# Side-chain replacements in a nanobody against an archaeal DUF5611 protein

The starting design was a 117-residue nanobody, modelled against the helices and an adjoining strand and loop of an archaeal DUF5611 domain-containing protein. Every structure and binding verdict here came from computation, not measurement.

Target sequence: MRAYELRRGHGKNLEGDRLRVLAAEAFGSATVEDGKVVASFGAIEKLVAWTDGKQLFVDLTMKPGVPDALATETITRNNRFLEAATGHTAKERAKKAQEAAKKGGA

Starting design: QLQLVESGGGLVQAGGSLRLSCTASGSTFPMGWFRQGPGKEREFVAYISSSGSSTYYADSVKGRFTISRDNAKNTLYLQMNSLKSEDTAVYYCAAGSGRDVSLYLVWGKGTRVTVSS

Backbone model:
């Protein structure tokens, strides 16, 4: 499981069915199971995503042995989903994760 | 929950060698090593394809560092030789493909390497 900070005020954009819609737009389809968004695509066997209004939480199960081209497409679609859901680009998210790791005491 | 776990970091004298390991939870995927030195942005170090047949390196480490993998053990390695003080950083393994941090889906928590003179 990984947590992503939302851009300030972005939590409202994930209310209702909106997180599922964003996942469906990125991955082709998405469902809701036990209050969490579920999707799959390419190298991702199962993505489970949910929010508490302050962070986006994502749990990934990866398929073994996919071709490298499909791995690349999977990365692209996952980045599109995360940017839409958090309001942060992949570079911004990576920077925030490295700053959180410093404060979290790695 | 997918996790990457690095190990093998430590204190080493300049000119020395160190081998980092990264274990992944049961999946083969293209992988990379990144590092973040004091006061610096996280930077690319090395890449290896899913099969291990294709590798490439940042210019600053080429010839000194070797990335490899053992897919039977789901383990990624970084052999670091001829270490310099500039190699002092937290080293991260990551699942993804390319030279840019934005191309990586999953990241480890990092392992610290300190190179003393």
């Amino acid at each position: 499981m990984r947590a992503y900070e939302l851009r300030r005020g972005h939590g409202k954009n994930l209310e209702g069915d909106r997180l599922r819609v964003l996942a469906a737009e990125a991955f082709g389809s998405a469902t809701v199971e036990d209050g969490k968004v579920v999707a799959s695509f390419g190298a991702i066997e199962k993505l489970v995503a949910w929010t508490d209004g302050k962070q986006l939480f994502v749990d990934l199960t990866m398929k073994p042995g996919v071709p490298d081209a499909l791995a690349t497409e999977t990365i692209t679609r996952n980045n599109r989903f995360l940017e839409a859901a958090t309001g942060h680009t992949a570079k911004e998210r990576a920077k925030k994760a490295q700053e959180a790791a410093k404060k979290g005491g790695a | 929950q997918l996790q990457l776990v690095e190990s093998g970091g430590g204190l080493v004298q300049a000119g020395g060698s160190l081998r980092l390991s990264c274990t992944a939870s049961g999946s083969t995927f293209p992988m990379g090593w990144f590092r973040q030195g004091p006061g610096k942005e996280r930077e690319f170090v090395a890449y290896i394809s899913s099969s291990g047949s294709s590798t490439y390196y940042a210019d600053s480490v080429k010839g000194r560092f070797t990335i490899s993998r053992d897919n039977a053990k789901n383990t990624l390695y970084l052999q670091m030789n001829s270490l310099k003080s500039e190699d002092t950083a937290v080293y991260y393994c990551a699942a993804g493909s390319g030279r840019d941090v934005s191309l990586y889906l999953v990241w480890g928590k990092g392992t610290r390497v300190t190179v003393s003179s």

Residues were numbered sequentially along each chain, not by an antibody scheme. In the binder's first loop, S27 and T28 hydrogen-bonded to the backbone of target K63 and G65, respectively, while F29 lay against target A43, M62 and A71. Binder S50 hydrogen-bonded to target D68. In the third loop, binder V101, S102 and L105 covered a helical surface formed by target I75, N78, N79, A90 and A94. This design served as the first lead.

## Trial 1: F to M at position 29 and Y to S at position 104

Binder F29 rested on target A43, M62 and A71, whereas Y104 had no steady partner. Against the current lead, the double replacement was predicted to be far worse. It could not be placed reliably on the target. Losing either aromatic ring might have been responsible.

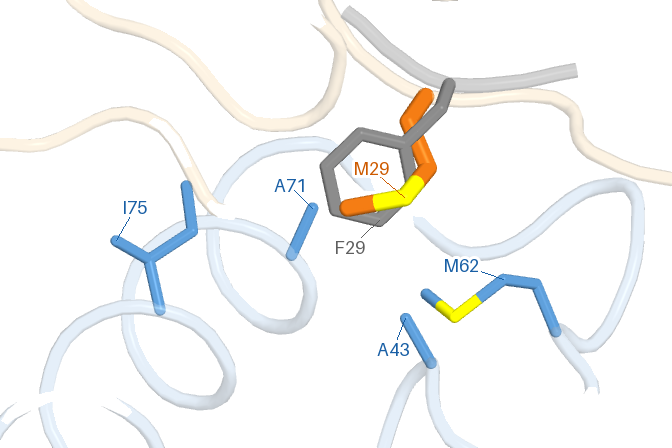
F to M at position 29 near target A43, M62 and A71, with the old side chain gray, the new one orange and target residues blue. In every panel, a dashed line is a polar contact in that particular model; the text follows the consensus of the predictions, so the two can differ.

## Trial 2: G to Q at position 26

Binder G26 made no lasting contact. The binder bearing Q26 was predicted to stick about as well as the current lead, which was retained. The new side chain only grazed target T61 and M62, apparently adding little.

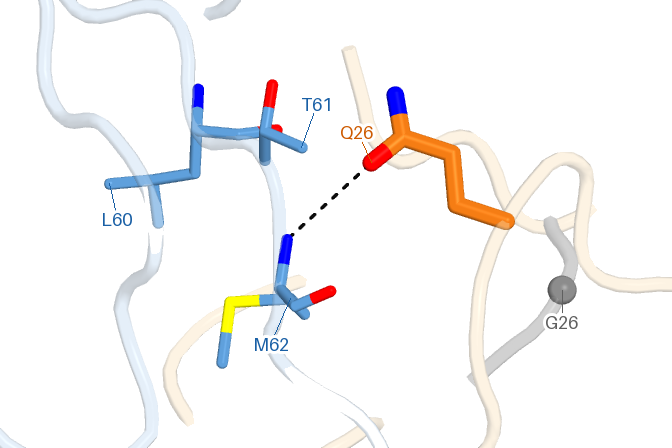
G to Q at position 26, beside target L60, T61 and M62.

## Trial 3: P to M at position 30 and S to N at position 49

Binder P30 lay against target A71, and S49 brushed target D68. The computed call was better, and both replacements entered the current lead. M30 reached D68 as well as A71, while N49 still only skimmed D68. The longer, flexible M30 plausibly covered more of this helix, although the trial did not separate the two replacements.

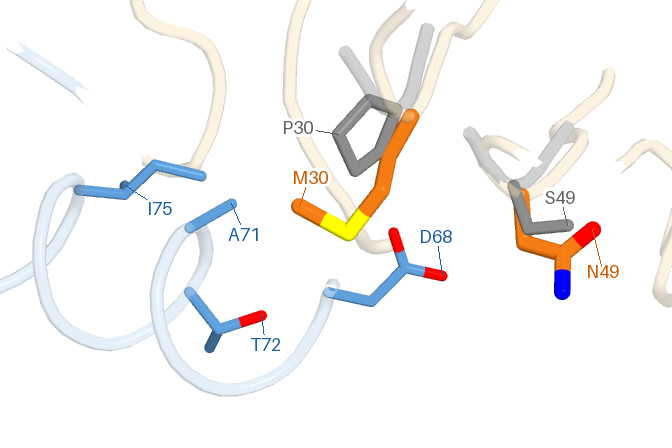
P to M at position 30 and S to N at position 49, with target D68 and A71.

## Trial 4: V to E at position 101 and S to W at position 102

Binder V101 touched target A94, while S102 met target A90 and hydrogen-bonded through its backbone to target N79. Relative to the current lead, the pair was predicted to be better, and both were carried forward. Those contacts persisted, and W102 also lay against target K91. Its broad ring may have buried more surface, and acidic E101 may have suited a helix bearing K91 and K95, but neither could be credited alone.

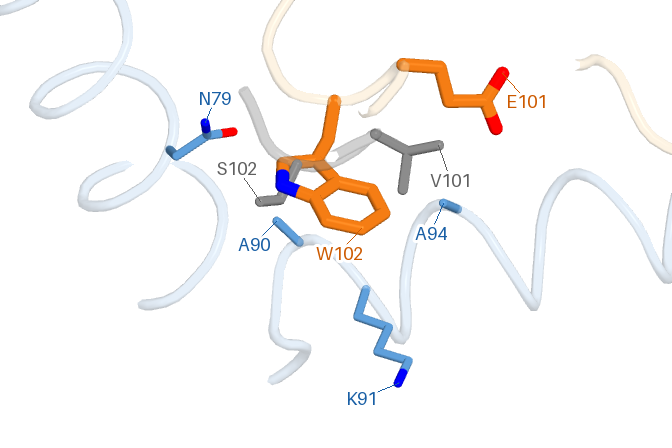
V to E at position 101 and S to W at position 102, with target N79, A90, K91 and A94.

## Trial 5: E to W at position 101 and W to S at position 102

Binder E101 sat on target A94, and W102 engaged target N79, A90 and K91. The binder bearing W101 and S102 was expected to stick less well than the current lead and was set aside. W101 spread over target A94, A97 and Q98, while S102 kept N79 and A90 but lost K91. The added contacts seemingly did not make up for removing the charge at 101, the ring at 102, or both.

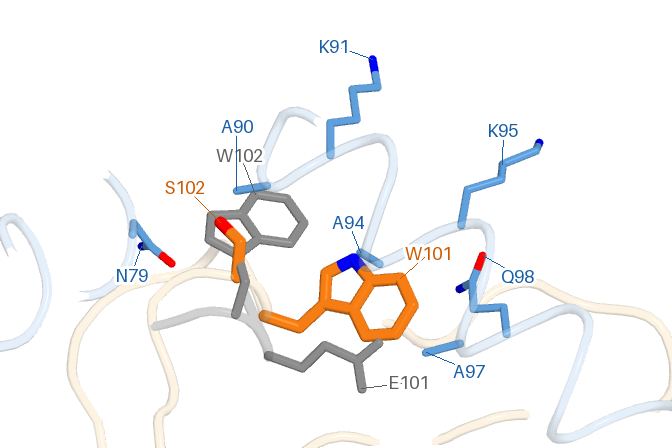
E to W at position 101 and W to S at position 102, with target A90, K91, A94, A97 and Q98.

## Trial 6: Y to E at position 104

In the current lead, binder Y104 made only glancing contact with target R2. The prediction for E104 was far worse. No dependable binding arrangement emerged, which so faint a contact did not explain. Since trial 1 also removed this ring, Y104 may have supported the shape of the binder's own loop.

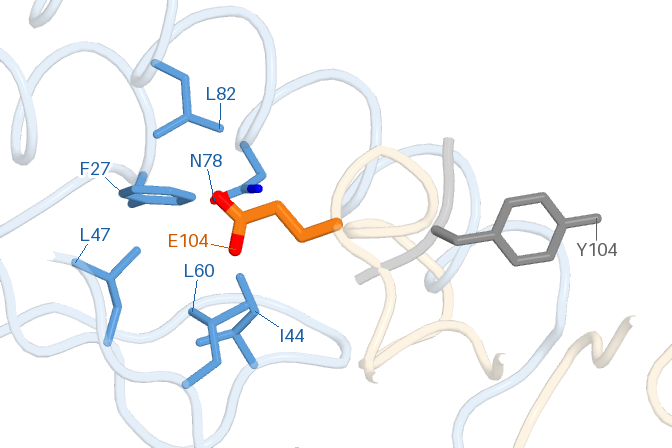
Y to E at position 104, overlaid on the earlier pose, with target I44, L60, N78 and L82.

## Trial 7: E to L at position 101

Binder E101 rested against target A94. Compared with the current lead, the L101 variant was modelled as far worse. Its position on the target was uncertain. A hydrophobic side chain would ordinarily suit a small nonpolar partner such as A94, so the charge or polarity of E101 probably mattered, although no salt bridge was seen.

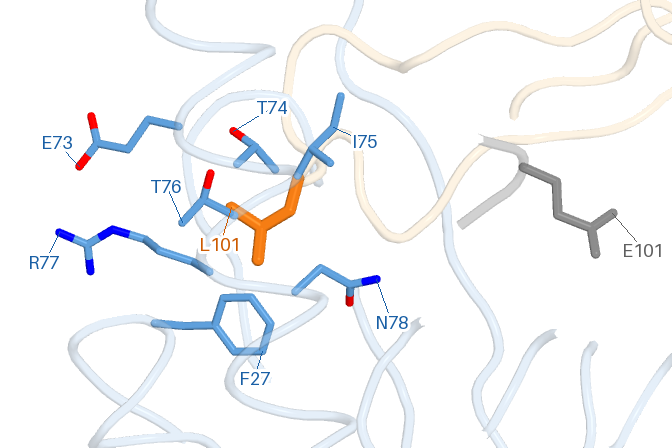
E to L at position 101, overlaid on the earlier pose, with target T74, I75, R77 and N78.

## Trial 8: L to I at position 103

Binder L103 made a hydrophobic contact with target I75. The binder bearing I103 was predicted to hold less well than the current lead. I103 still met I75, so the contacts offered no clear explanation. Branching closer to the backbone may have fitted the loop less comfortably.

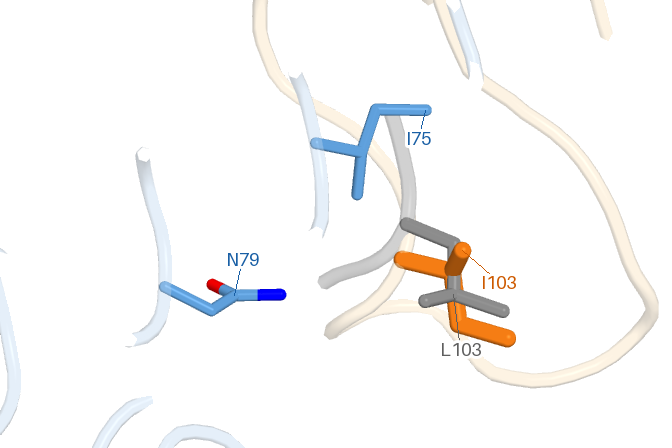
L to I at position 103, beside target I75 and N79.

## Trial 9: G to Q at position 26

In the current lead, binder G26 lightly touched target P64. The computed call for Q26 was far better, and this variant became the current lead. Q26 hydrogen-bonded to the backbone of target M62 and leaned on P64. Neighbouring binder S27 left P64 and gained hydrogen bonds to the backbone of target G65, including a link between the two main chains.

The amide of Q26 suited an exposed backbone and probably helped align the two loops. The same replacement had made no real difference in trial 2, so its value appeared to depend on one or more of the replacements adopted since.

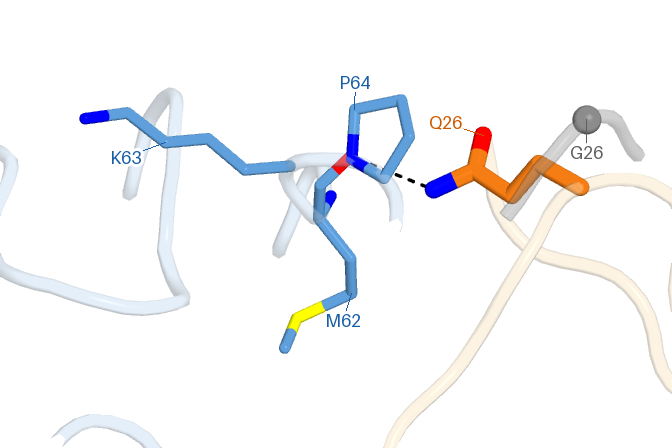
G to Q at position 26, beside target M62, K63 and P64.

## Trial 10: F to L at position 29

Binder F29 bridged target A43, M62 and A71. Set against the current lead, L29 was predicted to be worse. It retained only A71, and backbone hydrogen bonds from binder S27 to target G65 and from binder S50 to target D68 were lost. The smaller side chain apparently could not span this hydrophobic patch or steady its surroundings.

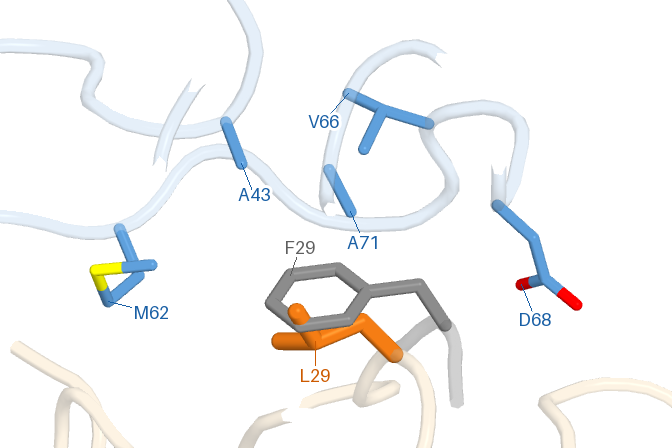
F to L at position 29, among target A43, M62 and A71.

## Trial 11: M to N at position 30

Binder M30 lay across target D68 and A71. The binder bearing N30 was expected to stick far less well than the current lead. N30 hydrogen-bonded to D68 but gave up the packing, and the binder shifted. Binder Q1 now met target D59, and L2 formed a main-chain bond with target L60. Binder S27 took over from Q26 on target P64 and lost its bonds to G65. The new polar contacts seemed a poor exchange for the earlier loop arrangement.

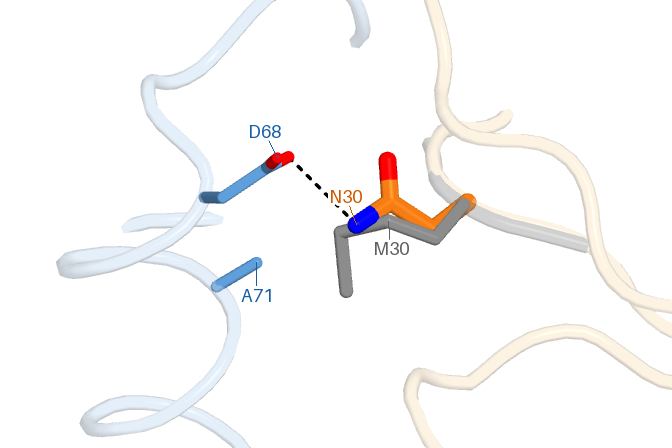
M to N at position 30, with the old binder overlaid on the new pose near target D68 and A71.

## Trial 12: S to R at position 97

Binder S97 scarcely reached target I75. The modelled verdict on R97 was far worse than the current lead. The variant found no convincing placement, perhaps because a long, charged side chain could not be accommodated beside hydrophobic I75.

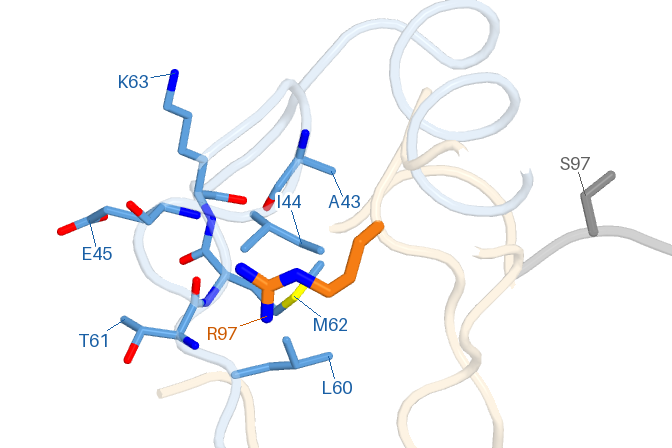
S to R at position 97, overlaid on the earlier pose, with target A43, E45, L60 and M62.

## Trial 13: M to P at position 30

This replacement restored the starting residue where binder M30 touched target D68 and A71. Next to the current lead, it was predicted to be far worse. P30 reached only A71. Binder Q26 again ceded target P64 to S27, which lost its bonds to target G65. Gains elsewhere, binder R42 against target Q98 and a hydrogen bond from binder N49 to D68, did not compensate. Together with trial 11, this suggested that M30 helped hold the first loop in place.

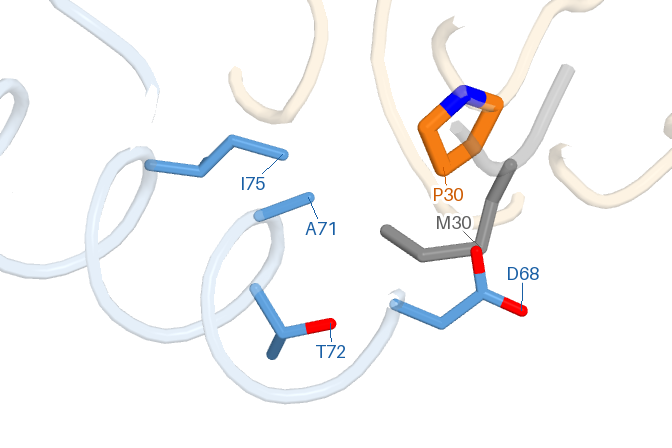
M to P at position 30, with target D68, A71, T72 and I75.

## Trial 14: L to V at position 105

Binder L105 nestled among target M62, I75 and N78. The binder bearing V105 was predicted to hold far less well than the current lead. It had no well-defined position on the target, possibly because the shorter side chain could not reach both strand and helix.

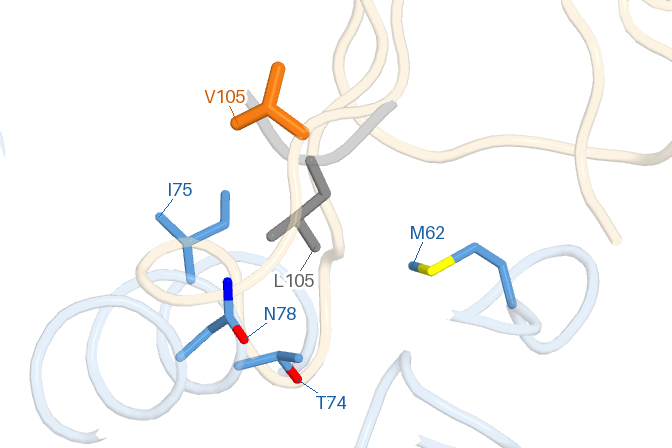
L to V at position 105, overlaid on the earlier pose, with target M62, I75 and N78.

## Trial 15: L to F at position 105

An aromatic ring next replaced binder L105 between target M62, I75 and N78. The computed call was far worse than the current lead, and no reliable complex was obtained. With both smaller and larger hydrophobic residues disfavored, this site appeared to select for shape.

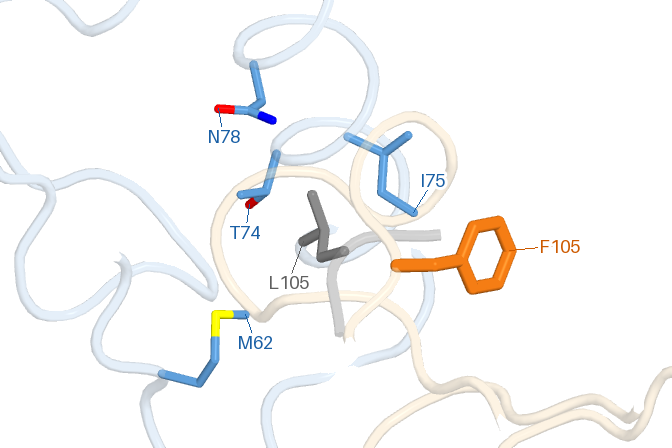
L to F at position 105, overlaid on the earlier pose, with target M62, I75 and N78.

## Trial 16: E to V at position 101

Binder E101, which touched target A94, was returned to the starting residue. Against the current lead, V101 was predicted to be far worse. The variant could not be positioned with confidence, although V101 had sat on A94 in early designs carrying S102. As in trial 7, E101 seemed important with W102 present, perhaps by keeping the loop from becoming too hydrophobic.

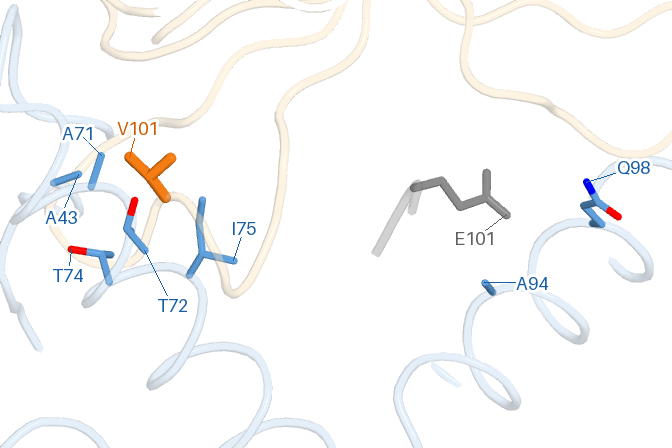
E to V at position 101, overlaid on the earlier pose, with target I75, A94 and Q98.

## Trial 17: S to L at position 97 and L to T at position 103

Binder S97 brushed target I75, while L103 pressed against it. The binder bearing L97 and T103 was expected to stick far less well than the current lead. L97 only grazed target T72 and I75, T103 hardly reached I75, and binder L105 lost target M62. Weaker hydrophobic cover of I75 or added bulk at 97 could each have contributed.

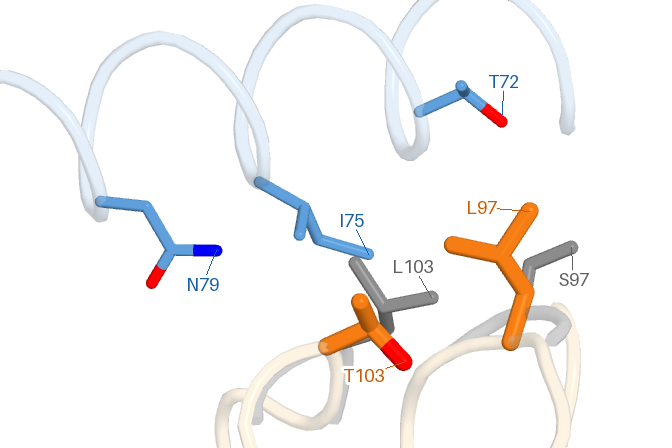
S to L at position 97 and L to T at position 103, with target T72, I75 and N79.

## The final design and what the target favored

The best design was the lead from trial 9, which carried Q26, M30, N49, E101 and W102 and was predicted to bind far better than the starting design.

Final design: QLQLVESGGGLVQAGGSLRLSCTASQSTFMMGWFRQGPGKEREFVAYINSSGSSTYYADSVKGRFTISRDNAKNTLYLQMNSLKSEDTAVYYCAAGSGRDEWLYLVWGKGTRVTVSS

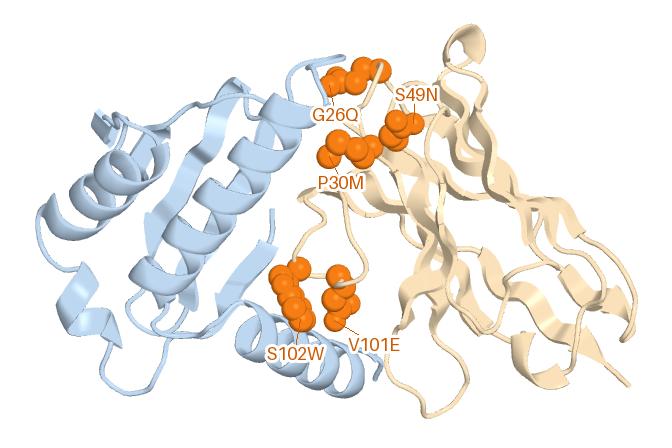
The whole final complex, with the target pale blue, the binder pale orange and side chains that differ from the start as orange spheres.

In the binder's first loop, the predictions favored aromatic F29 across target A43, M62 and A71, and long, nonpolar M30 over target D68 and A71. Polar Q26 and S27 bonded to the target backbone at M62 and G65, although Q26 helped only after other replacements were in place. Binder S50 supplied hydrogen bonds to target D68, while N49 was never tested alone.

In the third loop, the predictions favored hydrophobic L103 on target I75 and the particular shape of L105 between target M62, I75 and N78. They also favored acidic E101 at target A94, paired with the broad ring of W102 over target A90 and K91. They argued against smaller residues at 29 or 30, resizing L105, branching near the backbone at 103, and a hydrophobic residue at 101 beside W102. Small S97 and aromatic Y104 also appeared best retained, even though neither made much contact with the target.